# Reviewing a nanobody against a Parcubacteria peptidoglycan binding-like domain

The target is a peptidoglycan binding-like domain-containing protein from the unclassified Parcubacteria group, and the sequence here may be just one domain of it.

Target sequence: MGESICTDEYLKEYIKYGRKNNPEEVTKLQEFLNNYMGEALPLTGFYGQLTREAVNRFQVRYSDEVLVPWLPYGLQSATTPTGYVYKTTKRWINMLVCSVLNLPIPPLP

The binder is a 117-residue nanobody (VHH), numbered sequentially along its chain rather than by an antibody scheme.

Starting nanobody: QVQLQESGGGLVQPGGSLRLSCAASGSISSNYFTGWYRQAPGKQREPVAISFASGRILYAEPVKGRFTISRDNAQNKVYLQMNSLKPEDTAVYYCWLVPKVNYELSWGQGTQVTVSS

The site combines a helical stretch of the target, carrying Asp64, Glu65, Val68, Pro69 and Leu71, with loop residues including Pro72, Tyr73, Ala78 and Ile105. The nanobody meets it with all three CDRs and part of its framework. Every structure and change in binding described here is computed, and none is measured. Each candidate makes one substitution in the baseline, the best design up to that point.

## The surface from Val68 to Ala78

The first candidate, I50D, replaces the nanobody's CDR2 residue Ile50, which rests against the target's Pro69. Computed binding goes down sharply. No reliable bound arrangement emerges, so the new contacts are unknown. A proline ring offers nothing to compensate a carboxylate for losing its water, which may explain the result.

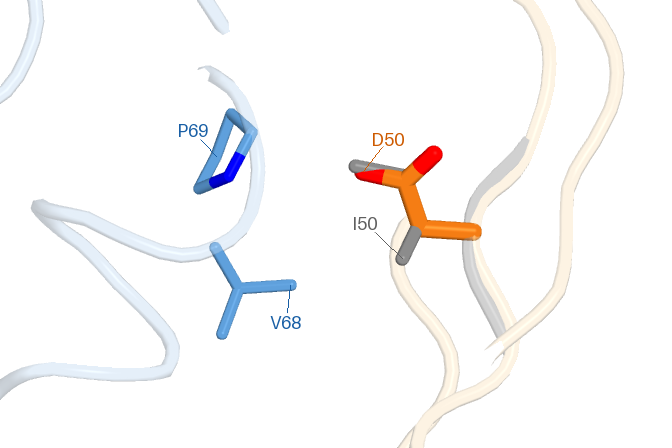
I50D near target Val68 and Pro69, overlaid on the earlier design's pose, with the old side chain gray, the new one orange and target residues blue. Dashes in these pictures mark polar contacts in a single prediction; the description keeps to bonds found in a majority of the models.

In CDR1, F33E exchanges a phenylalanine that lies against the target's Val68 for glutamate. This is predicted to weaken binding greatly, and the nanobody cannot be placed with confidence. Glutamate probably suits this spot poorly, bringing a negative charge to a greasy valine with the target's acidic Asp64 nearby.

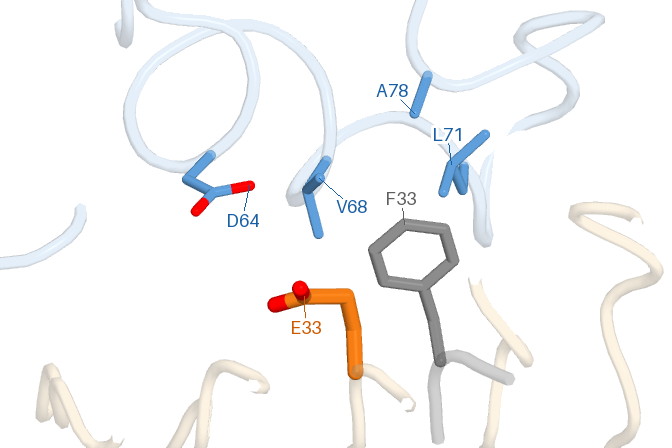
F33E with target Asp64, Val68, Leu71 and Ala78.

Y103W enlarges the CDR3 tyrosine that contacts the target's Ala78. The candidate is far inferior by the score and has no dependable docked position. Tryptophan remains aromatic, but its wider ring system may not fit where the tyrosine sits.

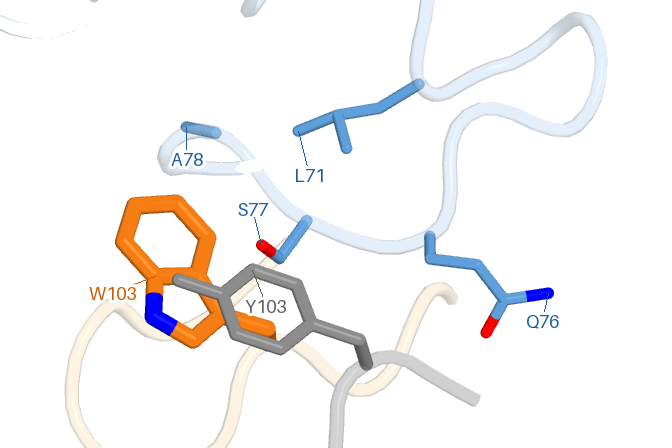
Y103W with target Leu71, Gln76, Ser77 and Ala78.

I50K puts a positive charge in place of the binder's Ile50, the partner of target Pro69. This candidate is expected to be a much weaker binder, and its placement is uncertain. Since both signs of charge fare badly, the likely problem is burying a charge at a nonpolar contact.

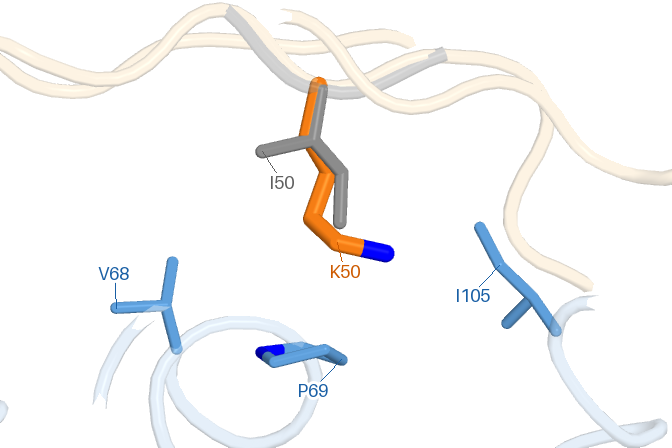
I50K overlaid on the earlier design's pose, with target Val68, Pro69 and Ile105.

The CDR3 residue Leu105 sits against the target's Pro72, and L105Y makes it aromatic. Computed binding drops steeply, leaving no trustworthy model of the complex. Tyrosine often stacks well on proline, but here the longer, more rigid side chain may lack room.

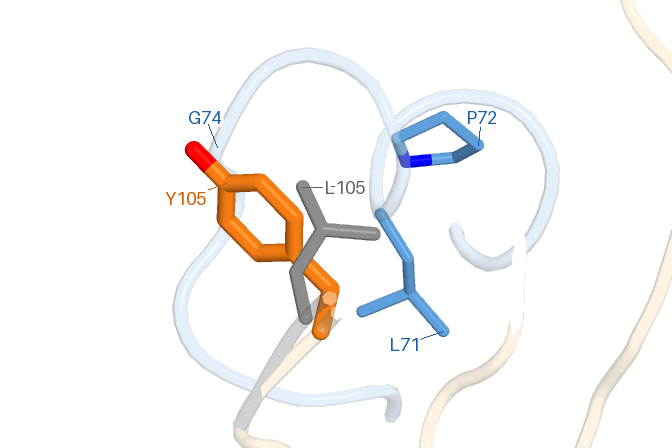
L105Y overlaid on the earlier design's pose, with target Leu71, Pro72 and Gly74.

With Y103K, the binder's tyrosine beside target Ala78 becomes lysine. The substitution is predicted to weaken binding, plainly though less severely than the preceding ones. The binding mode is again unresolved. A flexible, charged chain is presumably a poor stand-in for a flat ring on this surface.

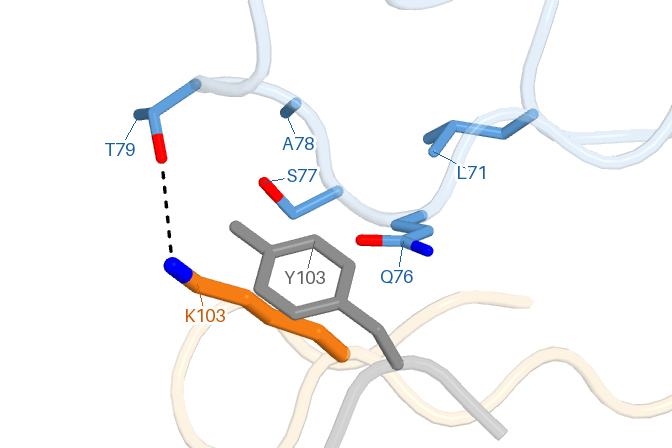
Y103K with target Leu71, Gln76, Ser77, Ala78 and Thr79.

## CDR2 at the target's Ile105

L58I swaps the CDR2 leucine touching the target's Ile105 for its isomer. Computed binding goes up, and this candidate becomes the baseline. Ile58 keeps the same partner, while the framework contacts rearrange. The binder's Arg45 now hydrogen-bonds to the backbone of target Pro72 and lies against target Tyr73, giving up its backbone hydrogen bond to that tyrosine. The binder's Tyr37 loses both its hydrogen bond to the target's Pro69 backbone and its contact with Tyr73. Isoleucine's branching favors a β-strand and may seat the nanobody a little differently, though the contacts do not settle the cause.

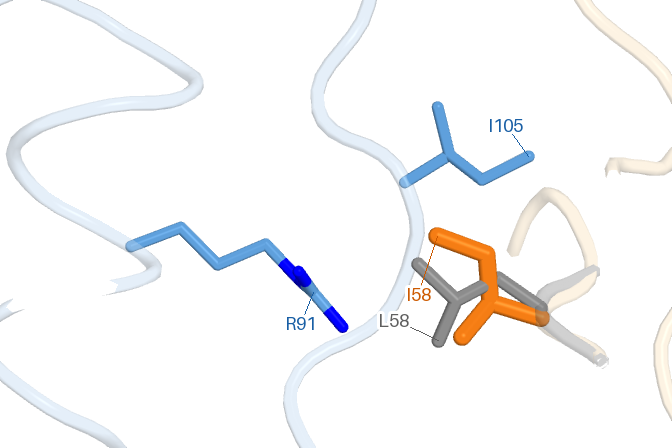
L58I with target Arg91 and Ile105, the old binder overlaid on the new pose.

## CDR3 and CDR1 around Val68

In the baseline carrying L58I, the binder's Tyr103 contacts target Val68 and Ala78 and hydrogen-bonds to target Asp64. Y103F removes only its hydroxyl. The candidate is expected to be a far weaker binder, and no convincing complex is found. This suggests that the hydroxyl matters along with the ring, perhaps through the bond to Asp64.

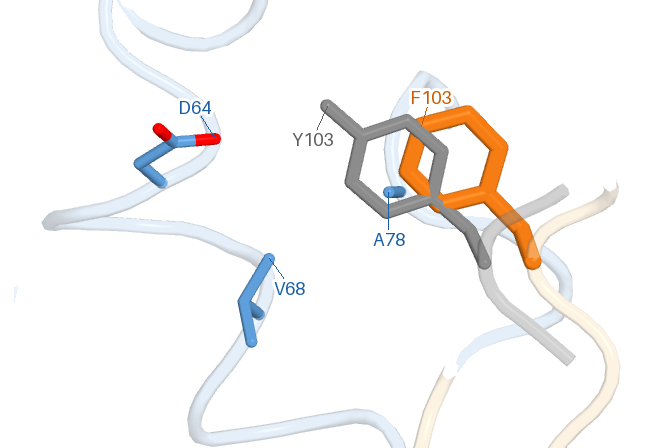
Y103F with target Asp64, Val68 and Ala78.

Y103V replaces the same tyrosine, with the same three target partners, by a short branched side chain. By the score it is greatly inferior, and its position on the target is unclear. Valine is hydrophobic, but it lacks both the hydroxyl and, probably, the reach to span those partners.

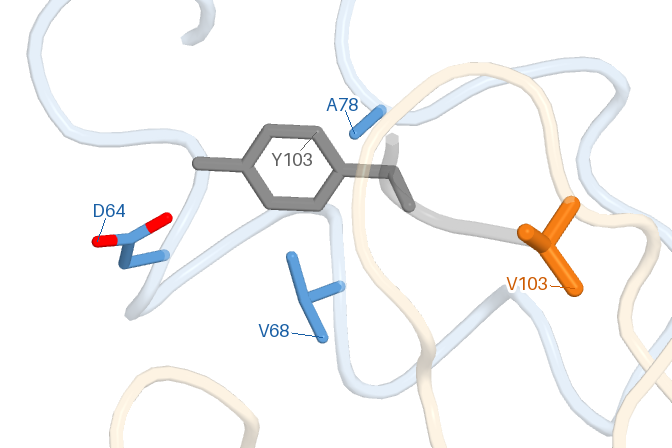
Y103V with target Asp64, Val68 and Ala78.

The binder's Phe33 now touches target Asp64 as well as Val68, and F33W gives it a larger ring system. Computed binding falls a long way, with no reliable docking to inspect. Crowding against the target helix or the neighboring CDR3 is a plausible cause.

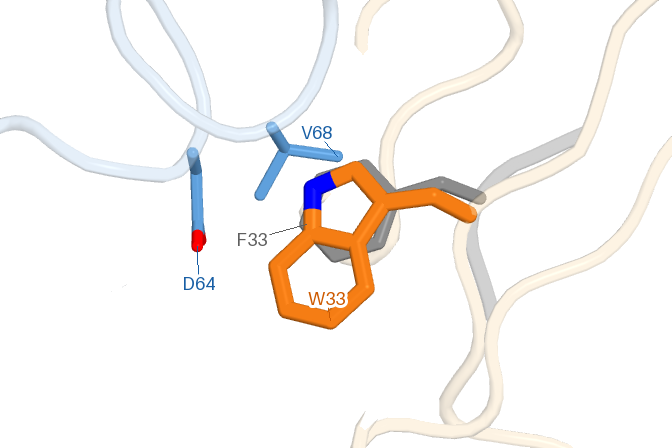
F33W with target Asp64 and Val68.

F33V instead shrinks the side chain facing target Asp64 and Val68. It is predicted to strengthen binding substantially, and it joins L58I in the baseline. Val33 retains both partners. In CDR3, Trp96 and Val98 gain contact with target Val68 and Lys100 reaches target Asp64, while the framework's Trp107 leaves target Pro72. A small nonpolar residue seems to cover the spot while letting CDR3 close in on the helix, something the bulkier or charged options may prevent.

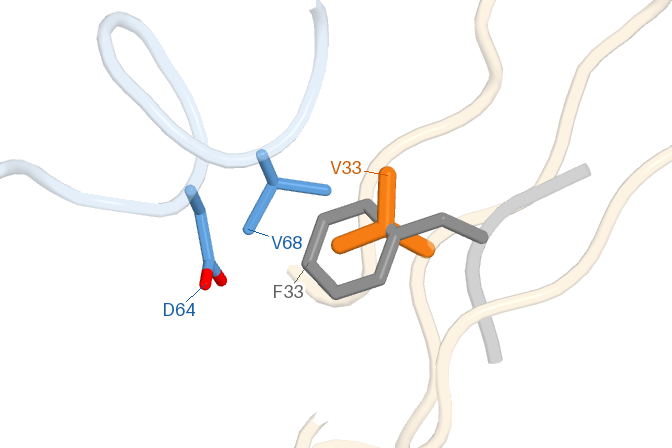
F33V with target Asp64 and Val68.

In this baseline the binder's Tyr103 lies against target Val68 and Ala78, and Y103A cuts it back to a methyl group. Much weaker binding is predicted. Ala103 only grazes target Leu71 and Ala78. In the framework, Gln44 gains contact with target Pro109, and Arg45 trades its hydrogen bond to target Pro72 for one to Tyr73. Lost packing is the likely cost, and the series as a whole suggests a need for tyrosine's particular shape and polar tip.

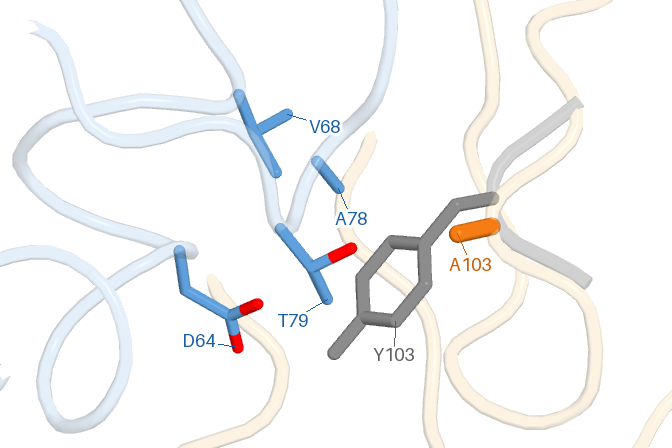
Y103A with target Asp64, Val68, Ala78 and Thr79.

## CDR2 along Asp64, Glu65 and Ile105

The binder's Phe52 lies across the target's Asp64 and Glu65, and F52Q turns it into a polar amide. Computed binding goes down heavily. Gln52 hydrogen-bonds to the Asp64 backbone and still touches Glu65, but the binder's Arg56 loses its salt bridge to Glu65. The framework also shifts, with Tyr37 regaining its early contacts and Arg45 letting go of target Pro72 and Tyr73. One new hydrogen bond apparently cannot replace the broad face of the ring.

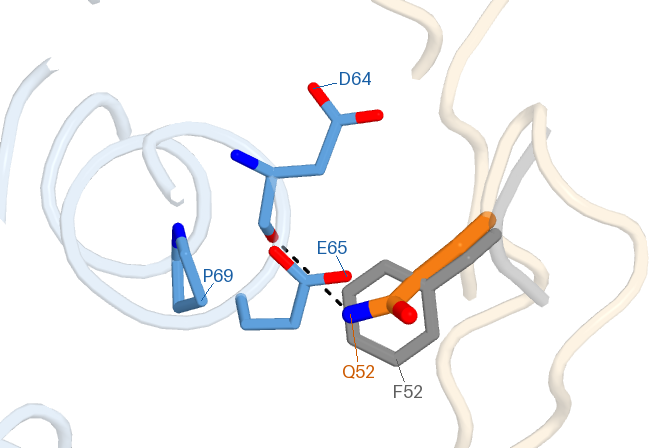
F52Q with target Asp64, Glu65 and Pro69.

Y59W alters a CDR2 residue whose backbone hydrogen-bonds to the backbone of target Ile105. The candidate is about level by the score, so the baseline keeps Tyr59. Trp59 makes the same bond, which probably explains the tolerance, since either side chain can sit on that main chain.

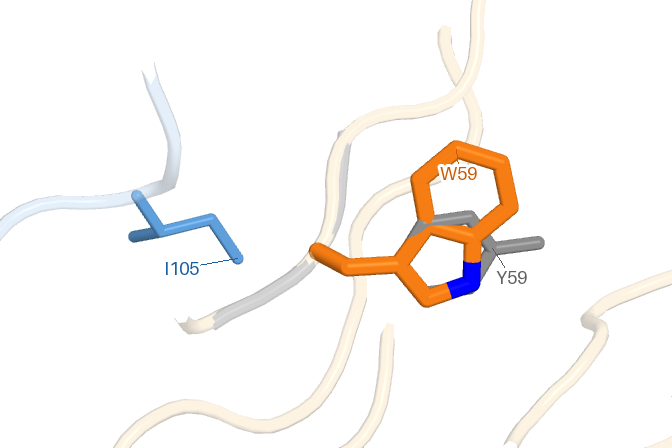
Y59W with target Ile105.

The binder's Ser54 only brushes the target's Glu65, and S54D makes it acidic. Computed binding is essentially unchanged, and the substitution is not carried forward. Asp54 has no lasting contact with the target. Other contacts shuffle, with the binder's Arg56, for example, leaving target Trp92 and lying closer along Glu65. Position 54 appears exposed enough for a charge to stay in water.

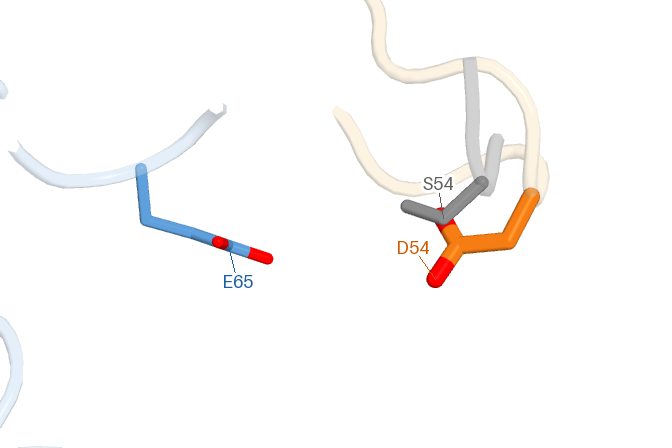
S54D with target Glu65.

Next door, the binder's Ala53 makes only glancing contact with target Asp64, and A53W greatly enlarges it. The result is expected to be a much weaker binder. Trp53 rests against Asp64 and hydrogen-bonds to it, and the framework's Tyr37 and Trp107 gain contacts. However, the binder's Val33 and Lys100 both lose Asp64, including the salt bridge Lys100 makes in the baseline. The tryptophan seems to displace partners worth more than it supplies.

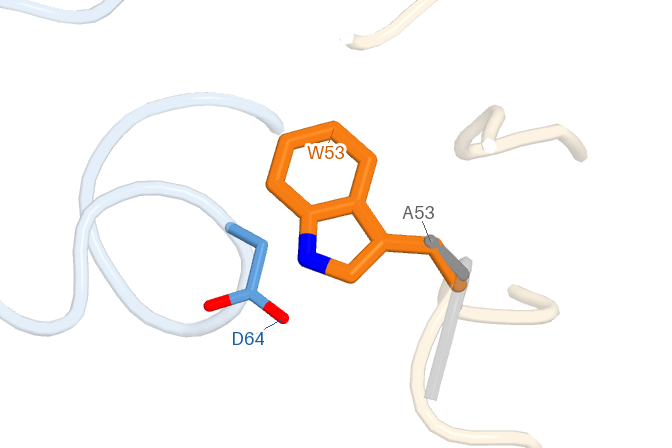
A53W with target Asp64.

F52L replaces the binder's ring over target Asp64 and Glu65 with an aliphatic side chain. It is predicted to weaken binding markedly. Leu52 still touches both residues, but the framework shifts much as it does with glutamine, and the binder's Trp96 loses target Pro72. Since polar and nonpolar replacements both fall short, the size and flatness of phenylalanine probably help set how the nanobody sits.

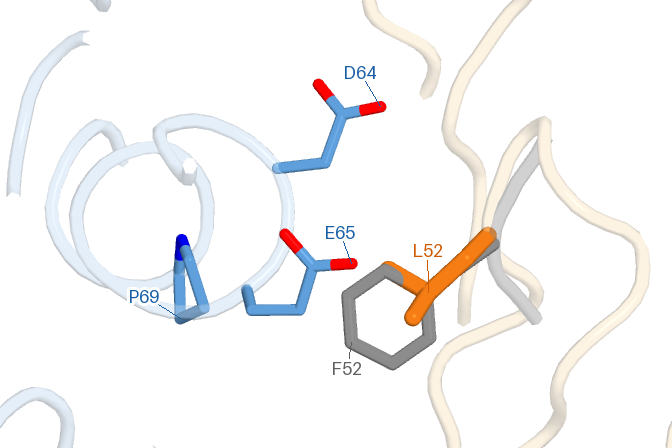
F52L with target Asp64, Glu65 and Pro69.

## CDR1 and CDR2 at the helix

V33H places an imidazole where the binder's valine meets target Asp64 and Val68. The candidate is far inferior by the score. His33 keeps both contacts and adds a hydrogen bond to Asp64, yet the binder's Val98 loses target Val68 and Lys100 no longer lies against Asp64. Those are two of the contacts that arrive with F33V, supporting the idea that a ring here holds CDR3 off the helix.

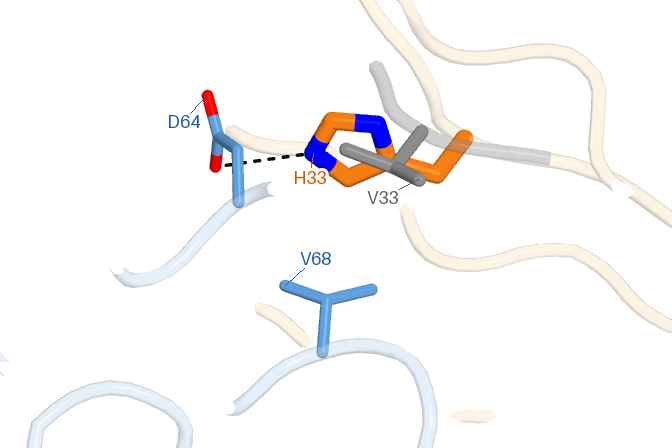
V33H with target Asp64 and Val68.

The binder's Ile50 now touches both Pro69 and Ile105 of the target, and I50E substitutes glutamate. Computed binding goes down sharply, and no bound arrangement can be trusted. As with aspartate and lysine, the likely penalty is a charge placed against nonpolar side chains.

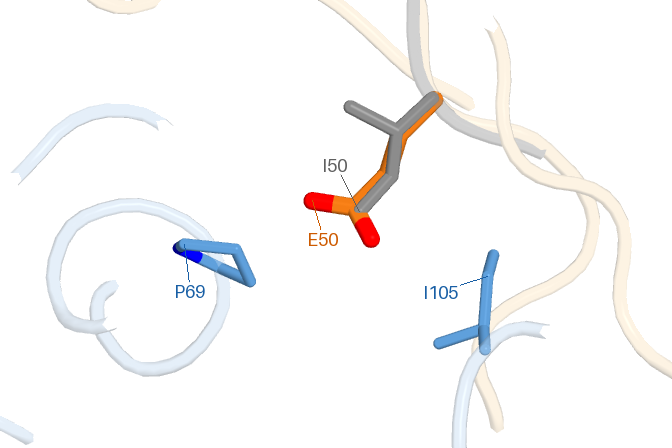
I50E overlaid on the earlier design's pose, with target Pro69 and Ile105.

## The resulting design and its interface

The best design overall carries L58I and F33V. It is expected to be a much stronger binder than the starting nanobody, and its interface is modelled with confidence.

Final nanobody: QVQLQESGGGLVQPGGSLRLSCAASGSISSNYVTGWYRQAPGKQREPVAISFASGRIIYAEPVKGRFTISRDNAQNKVYLQMNSLKPEDTAVYYCWLVPKVNYELSWGQGTQVTVSS

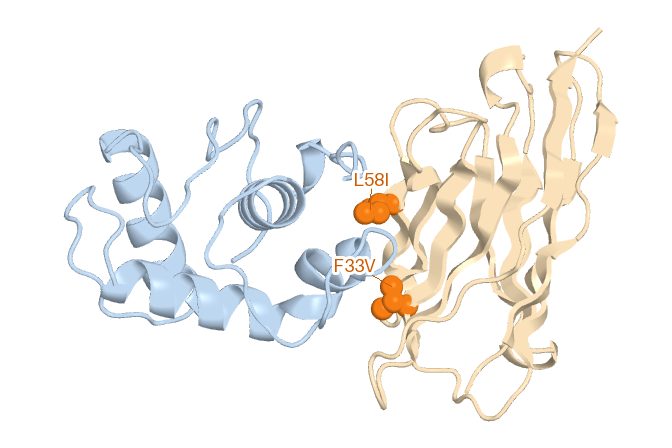
The whole final complex, with the target pale blue, the binder pale orange and the side chains that differ from the start as orange spheres.

The predictions favor close nonpolar packing over the target's Val68, Pro69, Leu71, Pro72 and Ile105. On the binder, that means a small hydrophobic residue such as valine at 33, leaving room for Trp96 and Val98, and isoleucine at 50 and 58. Only charged alternatives are tested at 50, so other hydrophobic residues remain open there. Leucine is preferred to tyrosine at binder position 105. Phe52 and Tyr103 outperform every replacement tried, even close relatives.

Polar contacts border this core in the model. The binder's Lys100 and Arg56 form salt bridges with target Asp64 and Glu65, and its Arg45, Tyr59 and Lys64 hydrogen-bond to the target backbone at Pro72, Ile105 and Asn102, respectively. Binder positions 54 and 59 each tolerate the one change tried, with no predicted gain.

The predictions argue against charge at binder position 50, acid or rings at 33, and a bulky residue at 53. They also caution against pursuing hydrogen bonds to the target's Asp64 for their own sake: Gln52, Trp53 and His33 each make one, and each comes with lost contacts elsewhere and much weaker computed binding.